Engineer: The target is a DUF4178 domain-containing protein from Bacteroidota.

Target sequence: MSTNVHEIKPGRGLGQIKFGMSTAQVKDIIGEPDEVETYAYESEEGELSETWHYDNLELSLSFDEEENWRLVSIALSSPEATIKGQRLIGLNRNDLIKRLETLELGPLNFEDWSSAESPDHKLISADEVEVNFWLDEEELSEIQFGPLFDDEDNIQWPE

Starting minibinder: MLKELRKKASILRYLIKSHYRRSRVLKKLAKIYKDDKEINKELQEAIENVGEILVDLRKAFRIVKELIKEEEAKQ

Predicted structure:
Amino acid sequence: MSTNVHEIKPGRGLGQIKFGMSTAQVKDIIGEPDEVETYAYESEEGELSETWHYDNLELSLSFDEEENWRLVSIALSSPEATIKGQRLIGLNRNDLIKRLETLELGPLNFEDWSSAESPDHKLISADEVEVNFWLDEEELSEIQFGPLFDDEDNIQWPE
Amino acid sequence: MLKELRKKASILRYLIKSHYRRSRVLKKLAKIYKDDKEINKELQEAIENVGEILVDLRKAFRIVKELIKEEEAKQ
Repeated sequence: MSTNVHEIKPGRGLGQIKFGMSTAQVKDIIGEPDEVETYAYESEEGELSETWHYDNLELSLSFDEEENWRLVSIALSSPEATIKGQRLIGLNRNDLIKRLETLELGPLNFEDWSSAESPDHKLISADEVEVNFWLDEEELSEIQFGPLFDDEDNIQWPE
Repeated sequence: MLKELRKKASILRYLIKSHYRRSRVLKKLAKIYKDDKEINKELQEAIENVGEILVDLRKAFRIVKELIKEEEAKQ
């Protein structure tokens, strides 16, 4: 009885959900999404993305046409989310960094993505494991992650 | 170089997705407050602002995709 959609597995997925799964496979694990959006990343003949929202799980899953509609990105805002058993959502910047250092995620990079619309929006990224930690108003609000890439920059789908 | 460009593309994909989500929430709120002229006006302005941000994000994403193609051609 172990369907767990709270444990982030860097490079692999979330609980029993793995990068590379089809929409049908994901539905078999966590059921129908509350909302589905389809949009182009570009303004013309851009490749499509289909994003599923699970409101009670504070979870969004993205499937890209370019990758044959396979799962390529997970965004999770739930306070129940864990990496190696550690909760992270809600920590301020300094506490987040201290906790991330214990998780052995490799070097962290820092970027400022603030704008007029989002005046305090910053990124801490663990590039070796393809995990992004998004801070709003000095607190971690969302974790977004995807599959790893090999030395030739091809996606390494988990087994 | 390709790794950095692909990271920027990934971030832009996420930001585009996040702003579409924001736009949807704002449009739902605008329907709820359709009869409150002051609130609805503020919501319509927010919807327009998100749309303008989306245009800029998609433009940036297209540029990054082209840079990736150029770097791949060098490899």

Analyst: Every structure and every effect on binding here is a computed prediction, not a measurement.

Engineer: Is S18R in the binder an upgrade over the starting design?

Analyst: No, it's a predicted downgrade. S18, on helix 1, has no stable contact with the target, and with arginine there the binder cannot be placed reliably. That leaves no contacts to explain the drop. The starting design remains the incumbent.

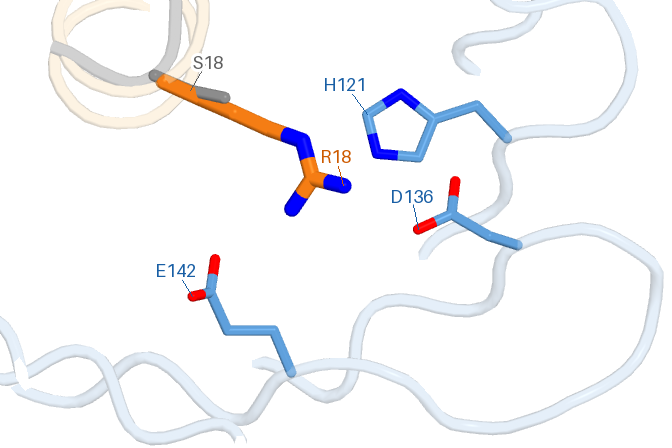
S18R is overlaid on the earlier pose near target H121, D136 and E142, with the old side chain gray, the new one orange and target residues blue. Each close-up shows one of several predicted models, with close polar atoms joined by dashes; only those that persist from model to model count as bonds in the text.

Engineer: R58L, on helix 2: good idea or bad idea?

Analyst: Neither, really. Predicted binding holds steady. Arginine only grazes target A40 through S43, while leucine rests against target Y41 and E42. Binder F61 loses its contact with E42, though, which may offset the gain. The swap isn't kept.

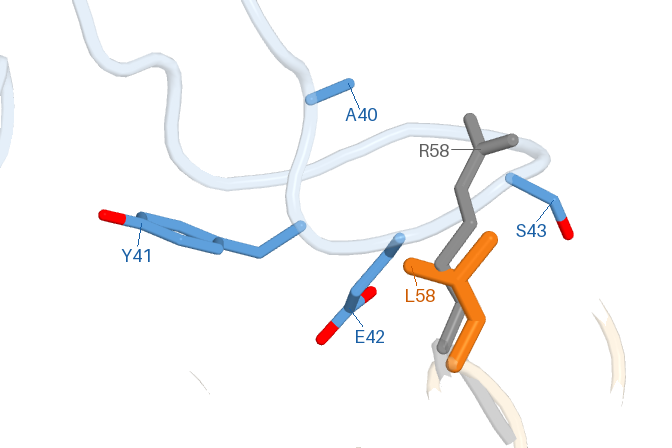
R58L is shown with target A40, Y41, E42 and S43.

Engineer: Is K8H likely to hurt the interaction?

Analyst: No, it's expected to stay about the same, so the incumbent stands. K8 on helix 1 forms a salt bridge with target E111, and histidine makes no lasting contact. That bridge appears dispensable.

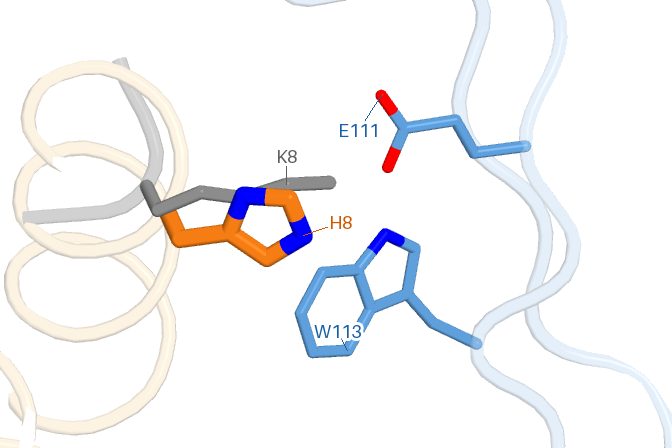
K8H is shown with target E111 and W113.

Engineer: Is R24E an upgrade over the incumbent?

Analyst: No, it's modelled as a downgrade and is dropped. R24 on helix 1 forms salt bridges with target E35 and E37 and hydrogen-bonds to target H53. The glutamate candidate has no dependable pose, but an acid facing those acids would plausibly turn attraction into repulsion.

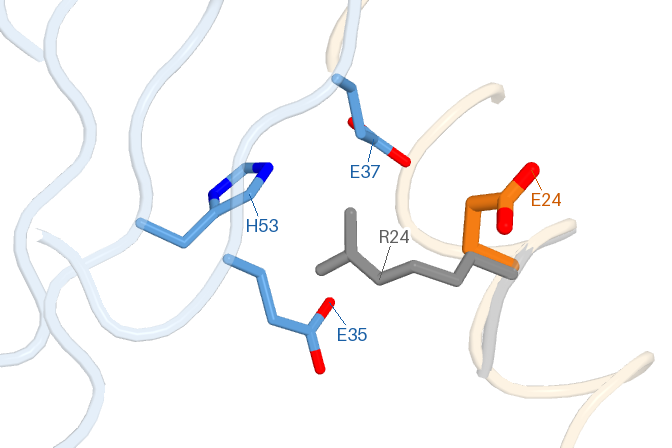
R24E is overlaid on the earlier pose near target E35, E37 and H53.

Engineer: K8E: good or bad for binding?

Analyst: Neither. Computed binding is about level, and K8 stays. Glutamate gives up the bridge to target E111 and just brushes target W113. Since even a charge reversal is tolerated, this position probably contributes little.

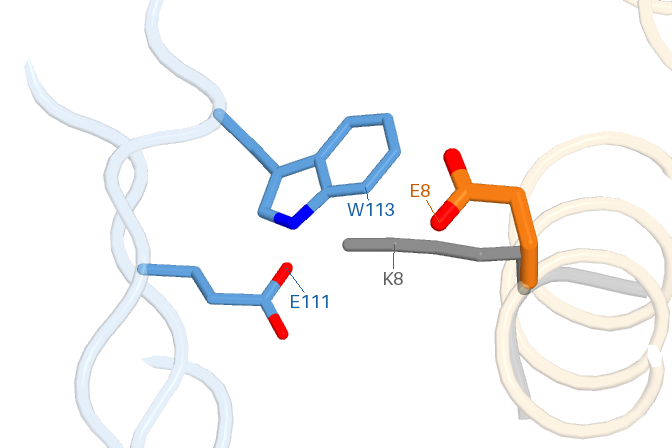
K8E is shown with target E111 and W113.

Engineer: Would K17V hurt the interaction?

Analyst: No, it's predicted to help. K17 on helix 1 lies against target Y39 and hydrogen-bonds to target S62, whereas valine only skims target T51, H53, S60 and S62. The binder shifts: its L2 meets target D153, its R6 meets target F149, and its S10 hydrogen-bonds to target N132. Meanwhile binder K8 loses its bridge to target E111, R13 its packing against target Y41, and Y14 its hydrogen bond to target E142. The shorter side chain may let the helix settle better against the target's strands. This candidate becomes the incumbent.

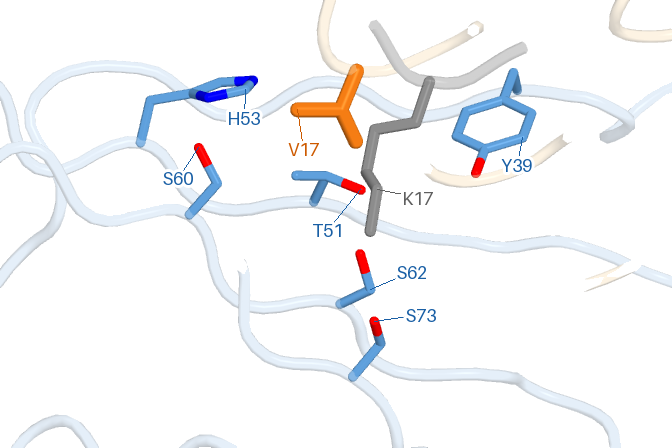
K17V is shown with target Y39, T51, H53, S60 and S62.

Engineer: Does R22N improve on that incumbent?

Analyst: No, it's a predicted sideways move and isn't kept. In the shifted pose, R22 on helix 1 hardly reaches target S118, and asparagine finds no regular partner. There seems to be little to lose.

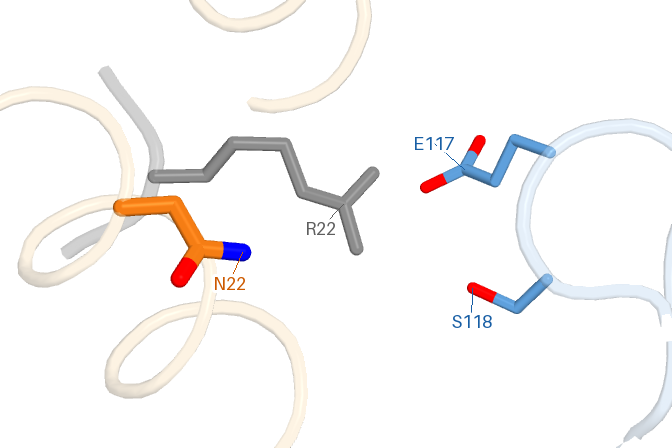
R22N is shown with target E117 and S118.

Engineer: R6E: good idea or bad idea?

Analyst: Bad idea; predicted binding drops, so R6 stays. This arginine, early in helix 1, lies against target loop residues F149 and D153, forming a salt bridge with D153 and a hydrogen bond to its backbone. The glutamate candidate's placement is uncertain, so repulsion from that aspartate is only a likely explanation.

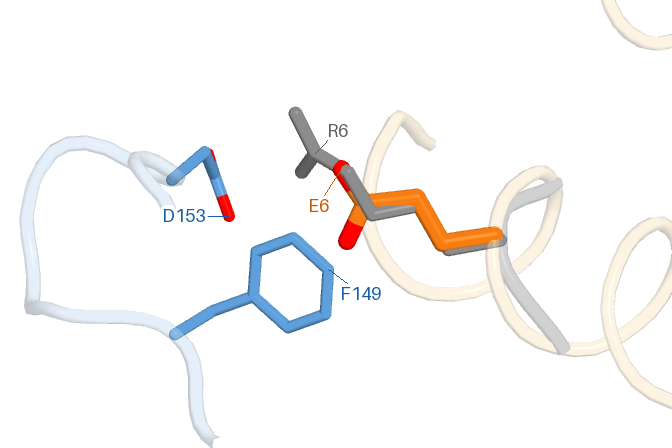
R6E is overlaid on the earlier pose near target F149 and D153.

Engineer: Is Y20E likely to hurt?

Analyst: No, it's predicted to help greatly. Y20 on helix 1 hydrogen-bonds to target E35 and sits against target E37 and H53. Glutamate keeps that packing and hydrogen-bonds to H53 instead, while binder R24 gains contact with target D34. Those changes may outweigh the like charge of nearby E37, though they don't fully explain so large a gain. The incumbent is now K17V/Y20E.

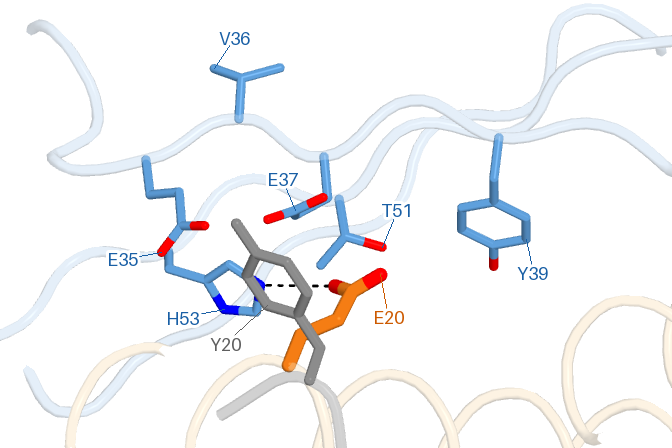
Y20E is shown with target E35, E37, Y39 and H53.

Engineer: Is L2F an upgrade?

Analyst: No, it's a sideways move in the predictions. At the start of helix 1, either side chain touches target D153. Binder K59 gains contact with target E42, but binder R6 loses its packing and backbone hydrogen bond with D153. The ring seems to bring no net benefit, and L2 stays.

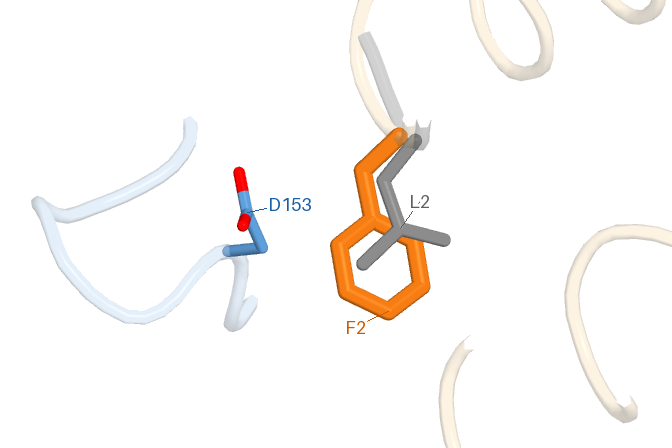
L2F is shown with target D153.

Engineer: S18R, this time on K17V/Y20E: good idea or bad idea?

Analyst: Good idea, predicted affinity rises. Where serine has no stable partner, arginine reaches target D136 for a salt bridge, hydrogen-bonds to target S118 and H121, and leans on that histidine. Binder I53 also gains contact with target E117. The cost is binder Y14's hydrogen bond to H121 and the links from binder H19 and R22 to E117. The same swap ranks worse on the starting design, so the intervening swaps may position the helix to accommodate it. K17V/S18R/Y20E becomes the incumbent.

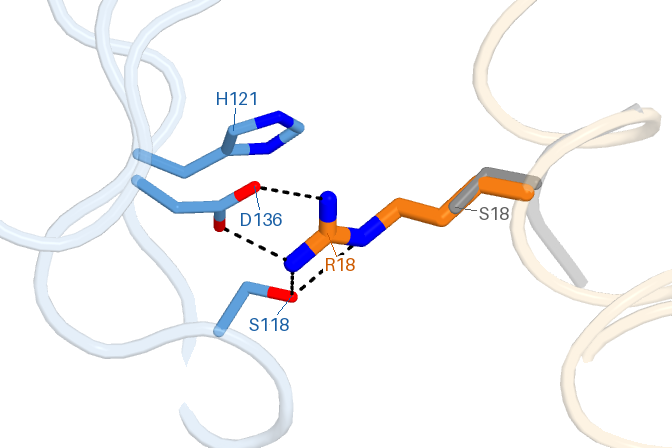
S18R is shown with target S118, H121 and D136.

Engineer: Would K65R weaken the interaction?

Analyst: No, it's expected to stay much the same. From helix 2, both residues form salt bridges with target D64 and E66, and arginine adds a hydrogen bond to target S49. The shared positive charge may be what counts. The incumbent is unchanged.

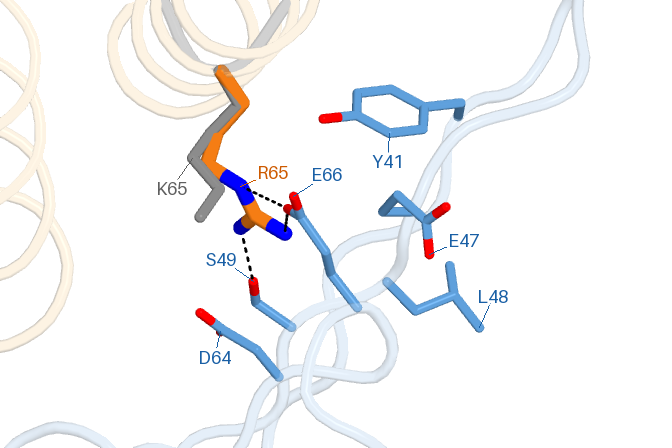
K65R is shown with target S49, D64 and E66.

Engineer: Is R22W a step up from the incumbent?

Analyst: No, it's a computed step sideways and isn't carried forward. Arginine only brushes target E117 and S118, and tryptophan doesn't settle against the target. Together with R22N, this suggests a peripheral position.

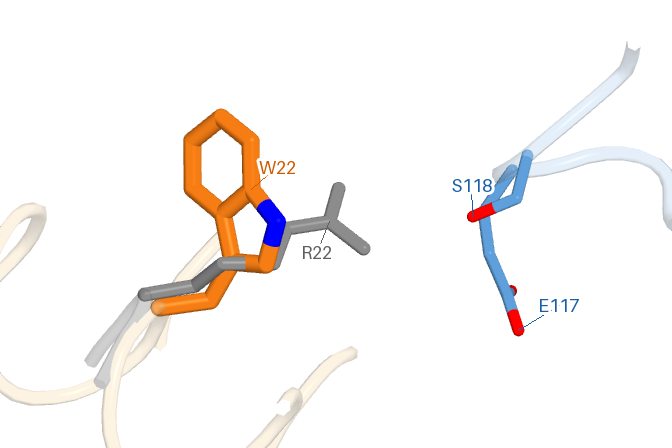
R22W is shown with target E117 and S118.

Engineer: R13A: good or bad for binding?

Analyst: Bad; predicted binding falls sharply, and R13 stays. From helix 1, it rests against target S62 and forms a salt bridge with target D64. Alanine loses both, presumably for lack of reach and charge. A new contact between binder L15 and target W113 doesn't compensate.

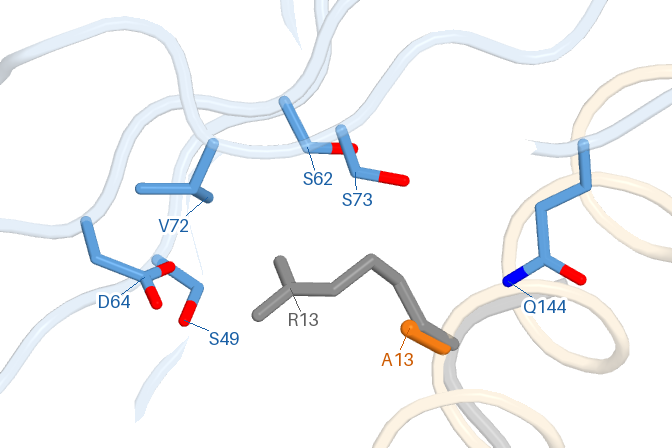
R13A is shown with target S49, S62, D64 and Q144.

Engineer: Is Y14V likely to do harm?

Analyst: Yes, it's predicted to hurt a great deal and is dropped. Y14 on helix 1 lies across target W134, E142 and Q144. Valine still touches W134 and Q144 but loses E142. A small branched side chain probably can't cover this surface as a ring does, and valine also suits helices less well.

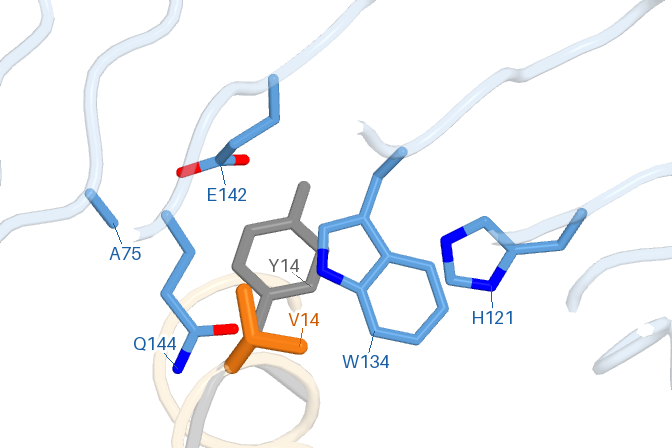
Y14V is shown with target W134, E142 and Q144.

Engineer: Is R21N an upgrade?

Analyst: No, it's a predicted downgrade, so the incumbent stands. R21 on helix 1 forms a salt bridge with target E142 and hydrogen-bonds to target S60 and the backbone of target A75. Asparagine offers only a hydrogen bond to target H53. Nearby contacts rearrange too: binder Y14 replaces R18 in hydrogen-bonding to target H121, binder R22 replaces I53 at target E117, and binder R24 leaves target D34. Losing arginine's length and charge is the likeliest cause.

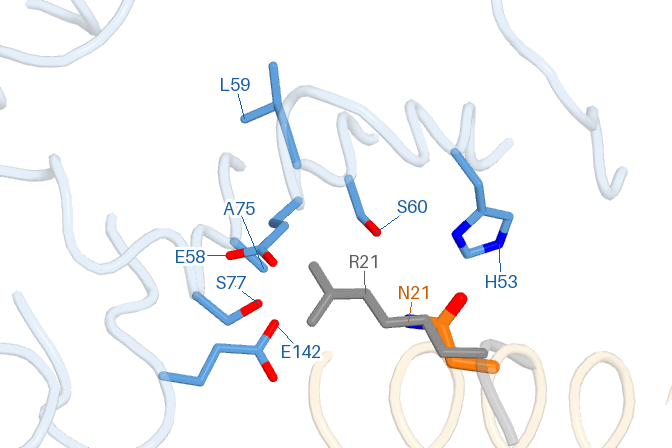
R21N is shown with target H53, S60, A75 and E142.

Engineer: Which candidate is best overall?

Analyst: K17V/S18R/Y20E, which is predicted to bind far better than the start, with a confidently modelled interface.

Its sequence: MLKELRKKASILRYLIVRHERRSRVLKKLAKIYKDDKEINKELQEAIENVGEILVDLRKAFRIVKELIKEEEAKQ

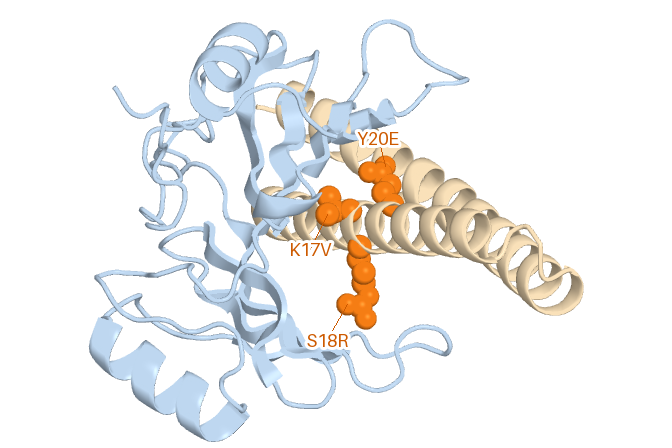
The final complex shows the target in pale blue and the binder in pale orange, with the K17V/S18R/Y20E side chains as orange spheres.

Engineer: What does this target want from a binder?

Analyst: The predictions favor long, positive side chains along helix 1 that reach the target's acids: binder R6 to target D153, R13 to D64, R21 to E142, and R24 to E35 and D55. Binder R18 joins them at target D136, though it helps only in the candidate already carrying K17V/Y20E. Positive charge isn't favored everywhere, since compact valine beats lysine at binder position 17, and glutamate beats tyrosine at 20, beside target H53. Position 14 favors a broad aromatic ring against target W134.

Binder positions 2, 8, 22, 58 and 65 tolerate the swaps tried without gaining from them. The predictions argue against acids at 6 and 24, a short neutral side chain at 21 and, most strongly, trimming R13 or Y14.